# Side-chain swaps in an antibody Fv against periplasmic mercury ion-binding protein

The target was periplasmic mercury ion-binding protein: MKSLQNLTLTFGLLLLATNAQAADQTVTLSVEGMTCQTCPYQVKSALKGVEGVLSVEATLETREAIVTYDDEITTIASLTEATENAGYPSELKVTTP

The starting Fv, numbered sequentially along each chain, was: VH: EVQLVESGGDLVKPGGSLKLSCAASGFTFSDFGMSWVRQTPDKRLEWVATILVDGSSTYYPDTVKGRFTISRDNAKNTLYLQMSSLKSEDTAMYYCTRVGGRDGSGGLGFKYWGQGTSVTVSS VL: NIMMTQSPSSLAVSAGEKVTMNCKSSQSLLNDLLKKDFLAWYQQKPGQSPKLLIYWASRRLSGVPDRFTGSGSGTDFTLTISSVQTEDLAVYYCHQYLSYTSYTFGGGTKLEIK

Structure prediction before any mutation:
Amino acid sequence: MKSLQNLTLTFGLLLLATNAQAADQTVTLSVEGMTCQTCPYQVKSALKGVEGVLSVEATLETREAIVTYDDEITTIASLTEATENAGYPSELKVTTP
Amino acid sequence: EVQLVESGGDLVKPGGSLKLSCAASGFTFSDFGMSWVRQTPDKRLEWVATILVDGSSTYYPDTVKGRFTISRDNAKNTLYLQMSSLKSEDTAMYYCTRVGGRDGSGGLGFKYWGQGTSVTVSS
Amino acid sequence: NIMMTQSPSSLAVSAGEKVTMNCKSSQSLLNDLLKKDFLAWYQQKPGQSPKLLIYWASRRLSGVPDRFTGSGSGTDFTLTISSVQTEDLAVYYCHQYLSYTSYTFGGGTKLEIK
């Protein structure tokens, strides 16, 4: 297999191309009912329970959850449904960059 | 897959006592306040009791205050309603409900209801 | 106590028609912290438990058909069904939940399908 390193680089480029197609999305959810000191823990726990969620930051001062997720596995609707089921209705925050 | 299952409804005579239970599953019970709501035969809905996560903060309307005691056992995921000095106007379907987020935070109404348990107070 | 009054007590319409029902509170239901009206609407079909349709006066719970619209603010609220389906036969209740220390429900509006 004298082209094994070339095959490895070609497979590495293919894997990088497929990894570049795997879309980590980051969205901000407004969670206006997140008003108590322990509320961010409940919101974070609900969101982390959704398959495809990679990270969650829930902030009491802003009443926001910043969620990074794989959009090939889950959707914004699944995120807002999870917080709603936990008693903390949320919505996608439409902001300008 | 939140489930609330009420039990313990029965036929009792006026002045009697009855203890209702609500078995909770599909959520972390100790994180939520809980309520009882009843539906009288004329189909009106009436809030009956609330207990907060601490298990000691309890609230009642004047119609049942002093006669009904709400309690919870977080180890058993169970809500209770102890009813005493029962009157004919206590005849109703009794529903267990979950208060929105933690102790009413979150701003959601009563999303989860049990099937109810029937209480009849009659001579 | 916040008094809740629903009207009409009952109505009958044909499938496909628009239905409007009203709920009035004796005090403002505006939550100062969230700037939302703490008014919910429930549907109760025969033999079933109540189901939450709308909270914050106008926000549909996920999975509720978009023919259900809540509107109003302060003390005056409306539930509208834009094109009634036969499965919408139910009693509809409004509910104020401004404080967990005192909840009140309206008397209900019974919807019948002709």
């Amino acid at each position: 297999m004298k082209s094994l390193q070339n095959l490895t680089l070609t497979f590495g480029l293919l894997l990088l191309a497929t990894n570049a197609q795997a879309a980590d999305q980051t969205v901000t959810l407004s969670v206006e009912g997140m008003t108590c000191q322990t509320c961010p823990y409940q919101v974070k726990s609900a969101l982390k329970g959704v398959e495809g969620v990679l990270s969650v930051e829930a902030t009491l001062e802003t009443r926001e959850a910043i969620v990074t997720y794989d959009d090939e596995i889950t959707t914004i609707a699944s995120l807002t449904e999870a917080t709603e089921n936990a008693g903390y209705p949320s919505e996608l925050k439409v902001t300008t960059p | 897959e939140v489930q609330l299952v009420e039990s313990g409804g029965d036929l009792v005579k006026p002045g009697g006592s009855l203890k209702l239970s609500c078995a909770a599953s599909g959520f972390t019970f100790s994180d939520f306040g809980m309520s009882w709501v009843r539906q009288t035969p004329d189909k009106r809905l009436e809030w009956v009791a609330t207990i907060l996560v601490d298990g000691s903060s309890t609230y009642y309307p004047d119609t049942v205050k002093g006669r009904f005691t709400i309690s919870r056992d977080n180890a058993k995921n169970t809500l209770y309603l102890q009813m005493s000095s029962l009157k004919s106007e206590d005849t109703a379907m009794y529903y267990c409900t979950r208060v929105g987020g933690r102790d009413g935070s979150g701003g959601l109404g009563f999303k989860y209801w049990g099937q109810g348990t029937s209480v009849t107070v009659s001579s | 106590n916040i008094m809740m009054t629903q009207s009409p007590s009952s109505l009958a319409v044909s499938a496909g028609e628009k239905v409007t029902m009203n709920c009035k509170s004796s005090q403002s239901l505006l939550n100062d912290l969230l700037k939302k009206d703490f008014l919910a609407w429930y549907q109760q079909k025969p033999g079933q438990s109540p189901k939450l349709l709308i909270y914050w006066a106008s926000r549909r719970l996920s999975g509720v058909p978009d023919r259900f619209t809540g509107s109003g603010s302060g003390t005056d609220f409306t539930l509208t069904i834009s094109s009634v389906q036969t499965e919408d036969l139910a009693v509809y209740y409004c509910h104020q939940y401004l404080s967990y220390t005192s909840y009140t429900f309206g008397g209900g509006t019974k919807l019948e399908i002709k």

All structures and binding effects described here were predicted by computation, and none was measured in a laboratory.

## Heavy-chain K111R and light-chain L34I

Heavy-chain K111 formed a salt bridge with target E84 and a hydrogen bond to target N85, while light-chain L34 rested against target E32. With K111R and L34I, predicted binding rose.

I34 kept the E32 contact, but R111 only grazed N85. Target E84 now lay against heavy-chain L108 and light-chain Y55, accepting a hydrogen bond from the tyrosine. That rearrangement may have outweighed the lost salt bridge, though neither swap was tested alone. This mutant became the template for the next swaps.

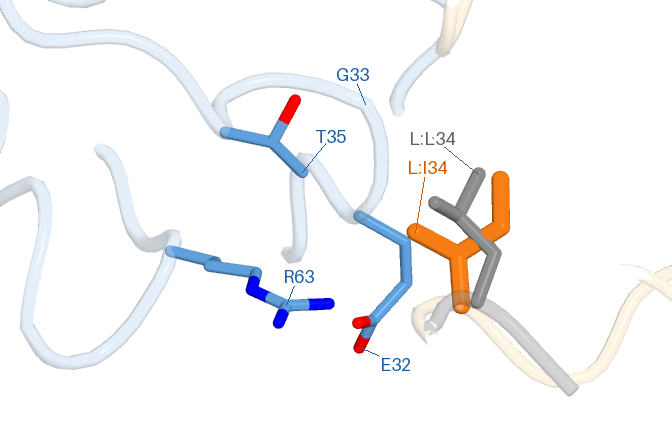
Light-chain L34I, with the old side chain in gray, the new one in orange and target E32, G33, T35 and R63 in blue. Each close-up shows one of several predicted models, with close polar atoms joined by dashes; the text follows the consensus of the predictions, so the two can differ.

## Heavy-chain G101H and S105T

Heavy-chain G101 shared a backbone hydrogen bond with target G87, and heavy-chain S105 brushed target T35. When G101H and S105T were modeled, the complex was about as stable as before, so the template stayed.

H101 hydrogen-bonded to target Q42, while T105 found no steady partner. The G87 bond disappeared, heavy-chain D31 and R102 left Q42, and R102 lost its bond to target Y88. Gains and losses probably canceled.

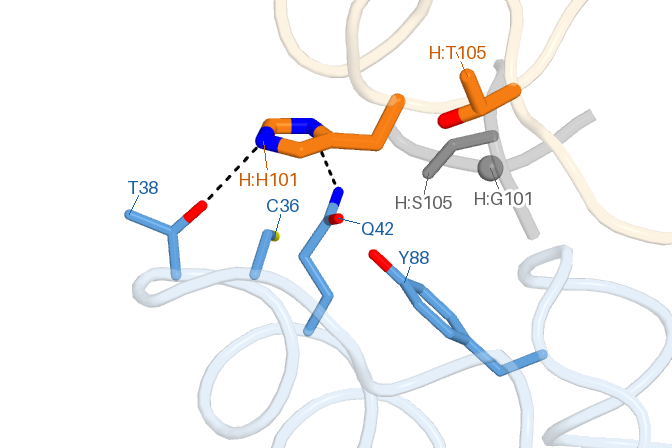
Heavy-chain G101H and S105T near target C36, T38, Q42 and Y88, with the old binder laid onto the new pose.

## Heavy-chain G101D and light-chain R60G

Heavy-chain G101 bonded to the backbone of target G87, whereas light-chain R60 hardly reached target E84. Predicted binding after G101D and R60G was reduced.

G60 remained peripheral. D101 lost the G87 bond, and neighboring heavy-chain R102 lost its hydrogen bonds to target T38 and Y88. Aspartate may have shifted CDR-H3 without forming a compensating contact as histidine had, although R60G could also have contributed.

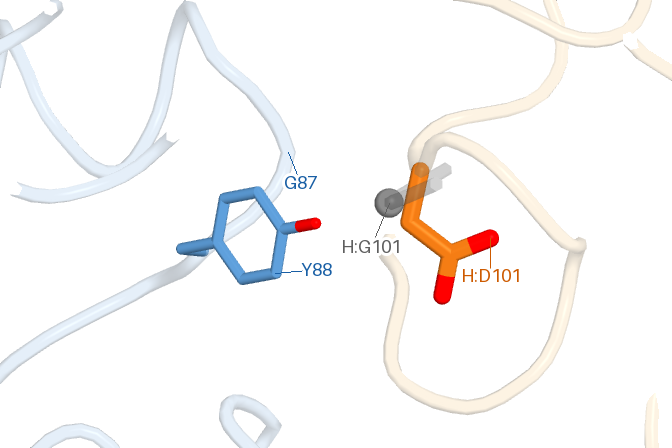
Heavy-chain G101D with target G87 and Y88.

## Light-chain L61D

Light-chain L61, in CDR-L2, lay against target E84. Following L61D, the Fv was expected to bind far less tightly.

The mutant could not be placed reliably on the target. A likely cause was the exchange of a nonpolar contact for a negative charge beside a glutamate.

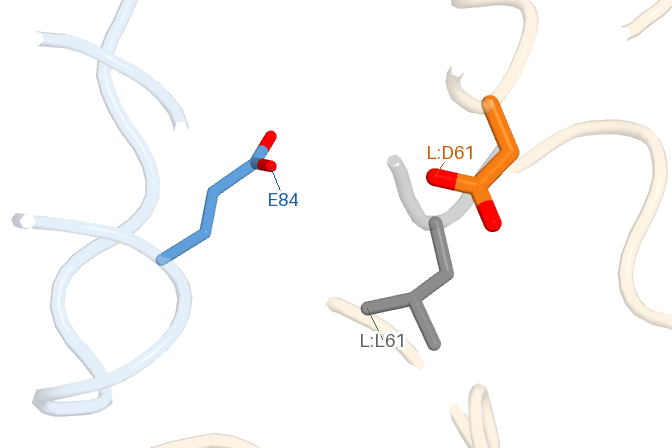
Light-chain L61D with target E84.

## Light-chain Y55R

Light-chain Y55, a framework residue, hydrogen-bonded to target E84 and pressed against both E84 and P89. Y55R was tried, and binding dropped sharply in the model.

No dependable pose emerged. Arginine could in principle pair with E84, but it probably could not replace a flat ring that both covered the proline and positioned a hydroxyl.

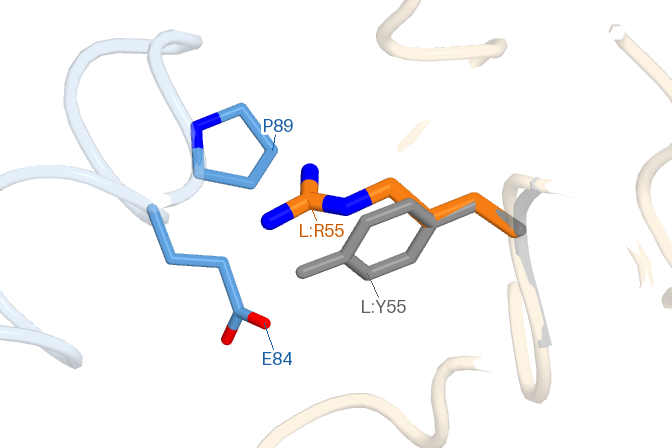
Light-chain Y55R with target E84 and P89, the mutant laid onto the template's pose.

## Light-chain R60Y

Light-chain R60 made only glancing contact with target E84. When R60Y was modeled, the complex was strongly destabilized.

Y60 was just as marginal, so the contacts did not explain the result. The arginine may have supported CDR-L2 or offered longer-range attraction to the target's acidic residues.

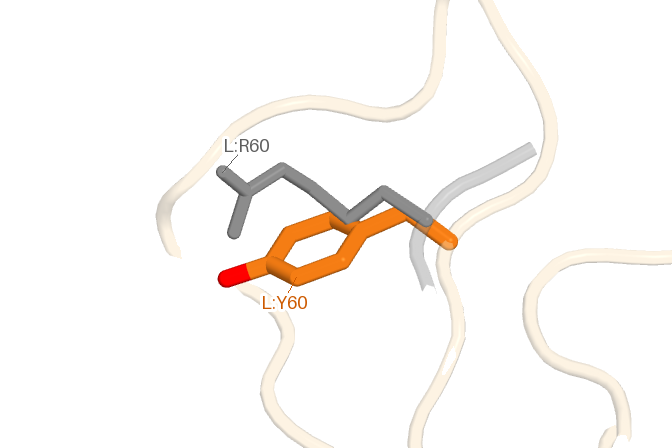
Light-chain R60Y, with no target residue close enough to draw.

## Heavy-chain D31S and light-chain L61I

Heavy-chain D31 leaned on target Q42, and light-chain L61 on target E84. Computed binding after D31S and L61I was greatly reduced.

The shorter S31 scarcely reached Q42, while I61 still met E84. Weaker Q42 packing or a poorer fit of the beta-branched isoleucine could have been responsible.

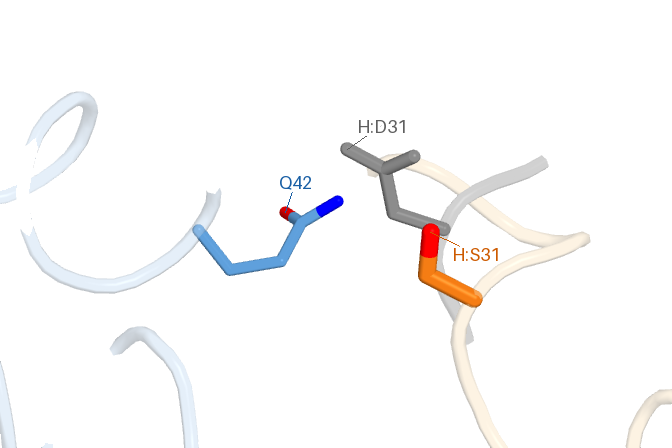
Heavy-chain D31S with target Q42.

## Heavy-chain R102P and light-chain S99P

Heavy-chain R102 hydrogen-bonded to target T38, lay along Q42 and bonded through its backbone to Y88. Light-chain S99 had no steady target contact. Following R102P and S99P, the Fv was predicted to bind less tightly.

P102 touched target Q42 and Y88 but made neither hydrogen bond, and P99 stayed out of contact. Proline's lack of hydrogen-bond donors plausibly mattered at position 102, though either swap could have strained its loop.

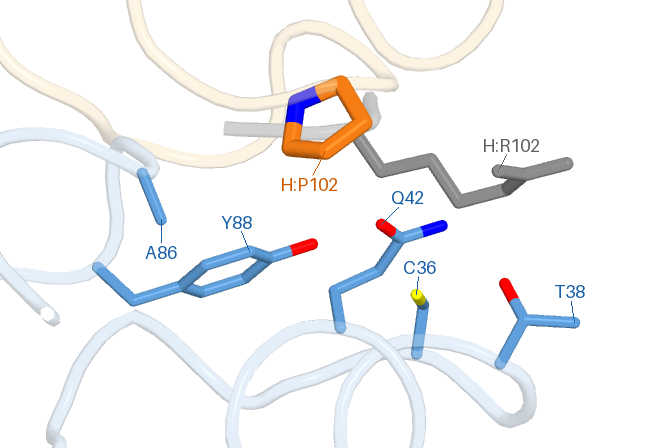
Heavy-chain R102P with target C36, T38, Q42, A86 and Y88.

## Heavy-chain G100N and light-chain R59L

Heavy-chain G100 skimmed target G87, and light-chain R59 hydrogen-bonded to the backbone of target S90. G100N and R59L were tried together, and modeled binding fell steeply.

N100 settled against G87, but L59 had no lasting contact. Packing was also lost between heavy-chain D31 and target Q42, and between light-chain Y55 and target E84. The missing S90 bond, added bulk in CDR-H3, or both may have loosened the fit.

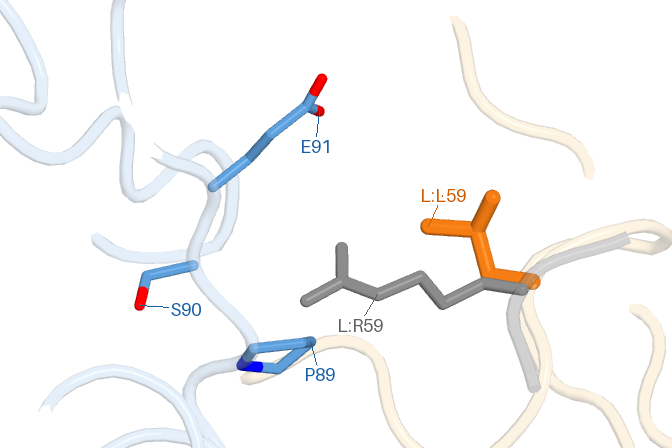
Light-chain R59L with target P89, S90 and E91.

## Heavy-chain Y112K

Heavy-chain Y112 lightly touched target N85. When Y112K was modeled, the complex was destabilized.

K112 held no steady contact. Heavy-chain R111 gained a hydrogen bond to N85, but heavy-chain R102 lost its bonds to target T38 and Y88. This suggested that the tyrosine helped shape CDR-H3 from its base.

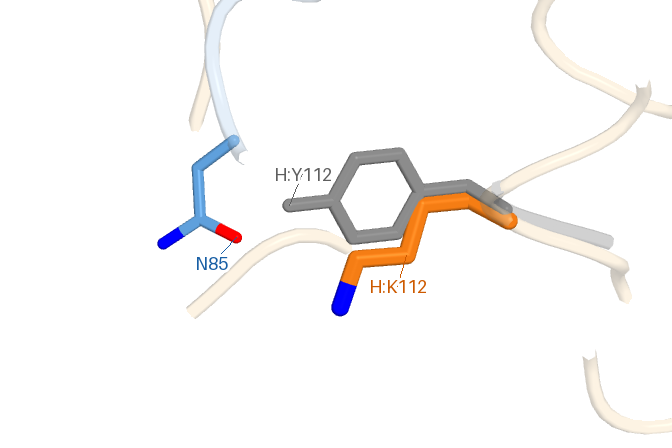
Heavy-chain Y112K with target N85.

## Heavy-chain R102W and light-chain I34R

Heavy-chain R102 engaged target T38, Q42 and Y88, while light-chain I34 sat against target E32. Predicted binding after R102W and I34R was much reduced.

The pose was too uncertain to assign contacts. A rigid indole may have fitted poorly where the flexible arginine had lain, and any attraction between R34 and target E32 apparently did not compensate.

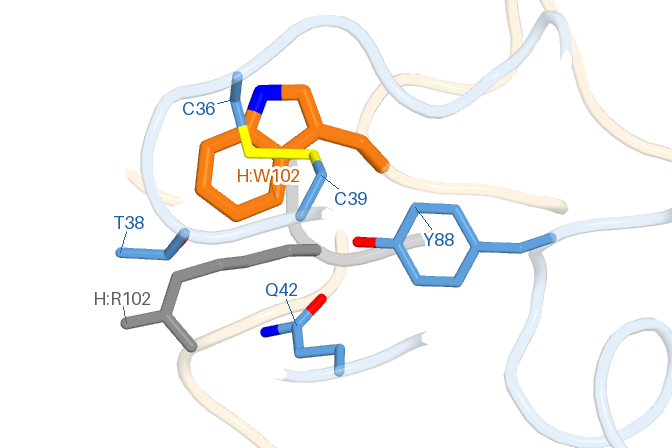
Heavy-chain R102W with target C36, T38, C39, Q42 and Y88.

## Light-chain L61N

Light-chain L61 offered a nonpolar surface to target E84. Following L61N, the Fv was expected to bind much less tightly.

As with aspartate, no trustworthy pose resulted. Because asparagine is neutral, charge repulsion could not explain both mutants, and the loss of leucine's hydrophobic packing was the likelier shared cause.

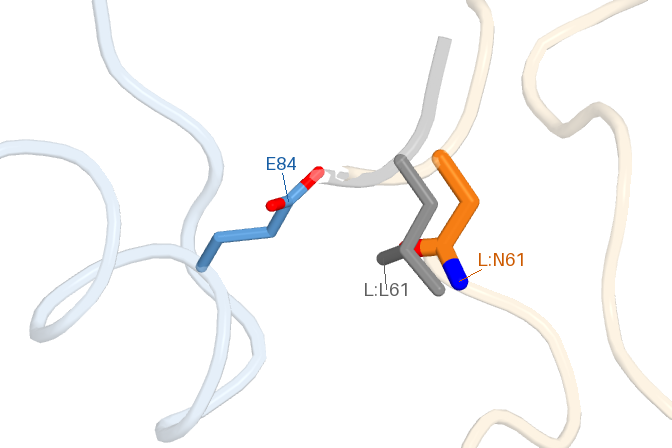
Light-chain L61N with target E84.

## Heavy-chain R102L and light-chain L61I

Heavy-chain R102 bonded to target T38 and Y88 and touched Q42, while light-chain L61 met target E84. With R102L and L61I, binding dropped heavily in the model.

L102 contacted target C36 and Q42 but made neither hydrogen bond, and I61 stayed on E84. Heavy-chain R111 gained a bond to target N85, and light-chain R59 gained contact with target E91. The lost bonds may have mattered, as may L61I, which appeared in two large losses but never alone.

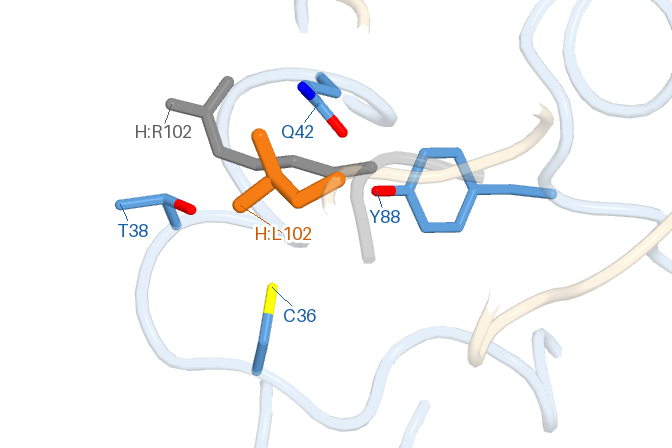
Heavy-chain R102L with target C36, T38, Q42 and Y88.

## Heavy-chain F32Y

Heavy-chain F32, in CDR-H1, rested on target A86. When F32Y was modeled, the complex was stabilized.

Y32 kept that packing and added a hydrogen bond to the A86 backbone. Its hydroxyl probably satisfied an exposed carbonyl at the end of a target helix. This mutant became the template, carrying heavy-chain K111R and light-chain L34I with it.

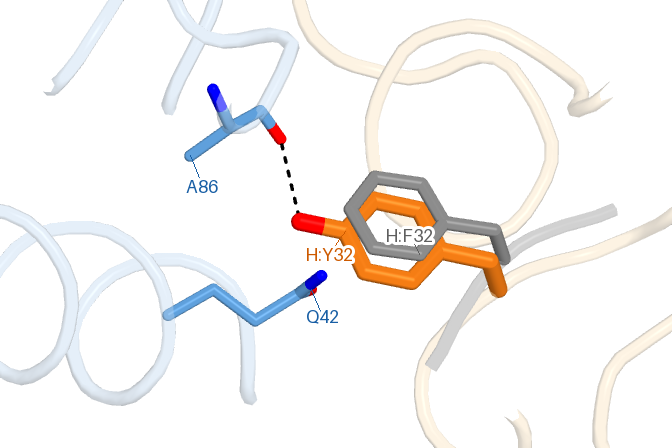
Heavy-chain F32Y with target Q42 and A86.

## Heavy-chain Y112R and light-chain I34L

In the new template, heavy-chain Y112 hydrogen-bonded to the backbone of target N85, and light-chain I34 touched target E32. Computed binding after Y112R and the reversion I34L was greatly reduced.

R112 only grazed N85, while L34 contacted target E32 and G33. Light-chain R59 gained a salt bridge with target E91, but heavy-chain S105, heavy-chain G106 and light-chain L33 lost hydrogen bonds to target Y88, G33 and R63, respectively. As with Y112K, removing the ring may have unsettled CDR-H3, although the reversion's share was unknown.

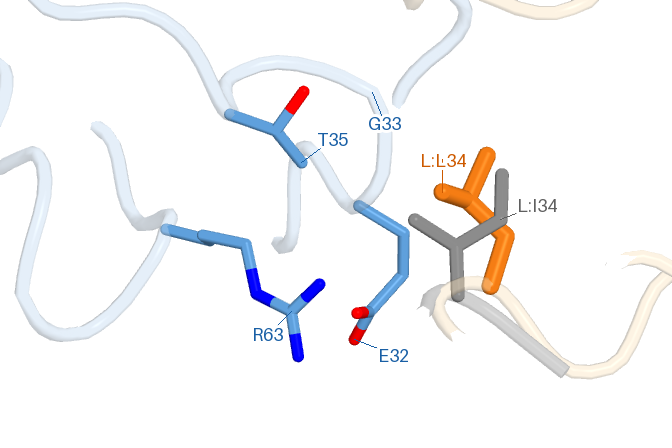
Light-chain I34L with target E32, G33, T35 and R63.

## Heavy-chain L108F

Heavy-chain L108 nestled against target E84, G87 and P89. Following L108F, the Fv was predicted to bind far less tightly.

F108 touched the same residues, so the contacts gave no explanation. The larger, flatter side chain may have crowded a space suited to leucine.

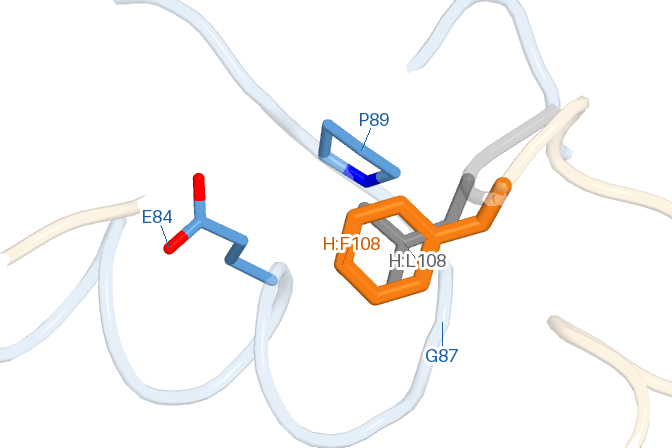
Heavy-chain L108F with target E84, G87 and P89.

## Heavy-chain R98W and S105G

Heavy-chain R98 hydrogen-bonded to the backbone of target N85, and heavy-chain S105 to target Y88. R98W and S105G were tried, and predicted binding dropped.

W98 lay against target A86 and G87, while G105 brushed target G33. Both hydrogen bonds vanished, as did the backbone bond between heavy-chain G106 and G33. The added packing apparently did not repay those polar contacts.

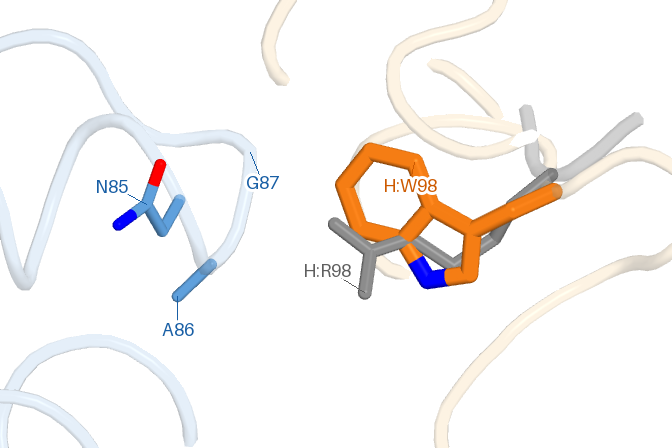
Heavy-chain R98W with target N85, A86 and G87.

## Light-chain S62R

Light-chain S62 touched target E81 and bonded through its own backbone to target E84. When S62R was modeled, the complex was destabilized.

R62 kept both contacts and added a salt bridge with E81, leaving the loss unexplained by contacts. An exposed ion pair may not have covered the cost of ordering and desolvating a long side chain.

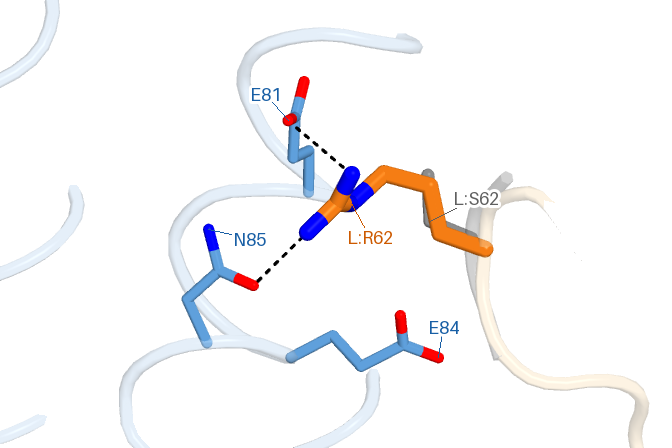
Light-chain S62R with target E81, E84 and N85.

## Heavy-chain F32Y and K111R with light-chain L34I

The best design carried these three swaps and was predicted to bind far better than the starting Fv, with moderate confidence in its modeled interface.

Its sequence was: VH: EVQLVESGGDLVKPGGSLKLSCAASGFTFSDYGMSWVRQTPDKRLEWVATILVDGSSTYYPDTVKGRFTISRDNAKNTLYLQMSSLKSEDTAMYYCTRVGGRDGSGGLGFRYWGQGTSVTVSS VL: NIMMTQSPSSLAVSAGEKVTMNCKSSQSLLNDLIKKDFLAWYQQKPGQSPKLLIYWASRRLSGVPDRFTGSGSGTDFTLTISSVQTEDLAVYYCHQYLSYTSYTFGGGTKLEIK

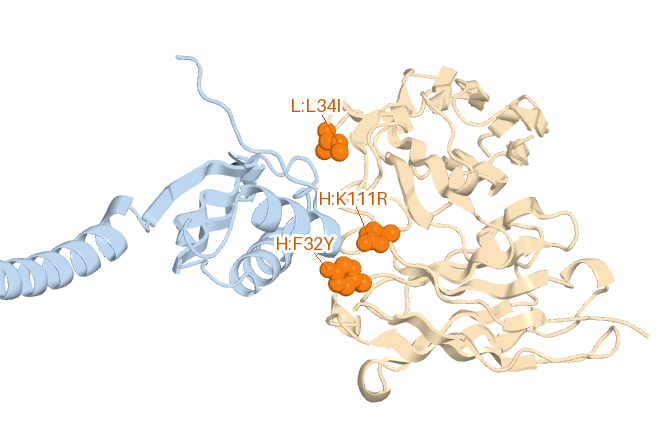
The whole final complex, with the target in pale blue, the binder in pale orange and the side chains that differ from the start as orange spheres.

## What the predictions favored

The modeled interface centered on target E84 through S90. Around target E84 and P89, the predictions favored closely fitted, uncharged side chains: leucine at heavy-chain 108 and light-chain 61, and tyrosine at light-chain 55. Light-chain W56 also covered P89 but was never varied.

The target's backbone along this stretch suited hydrogen-bonding partners. Heavy-chain Y32 reached A86, heavy-chain R98 and Y112 reached N85, heavy-chain G101 paired with G87, and light-chain R59 reached S90. F32Y, which added a bond while preserving packing, was the only gain traced to a single swap.

Elsewhere, the favored design kept a long, polar arginine at heavy-chain 102 for target T38, Q42 and Y88, small heavy-chain S105 and G106 for target Y88 and G33, and aliphatic light-chain I34 against target E32. Evidence for positions 102, 105 and 34 came only from paired swaps.

The predictions argued against polar residues at light-chain 61, extra bulk at heavy-chain 108, basic replacements for light-chain Y55 or heavy-chain Y112, and replacing light-chain R60 despite its slight contact. Adding positive charge near the target's glutamates did not help in the models, which favored preserving the existing packing and hydrogen bonds.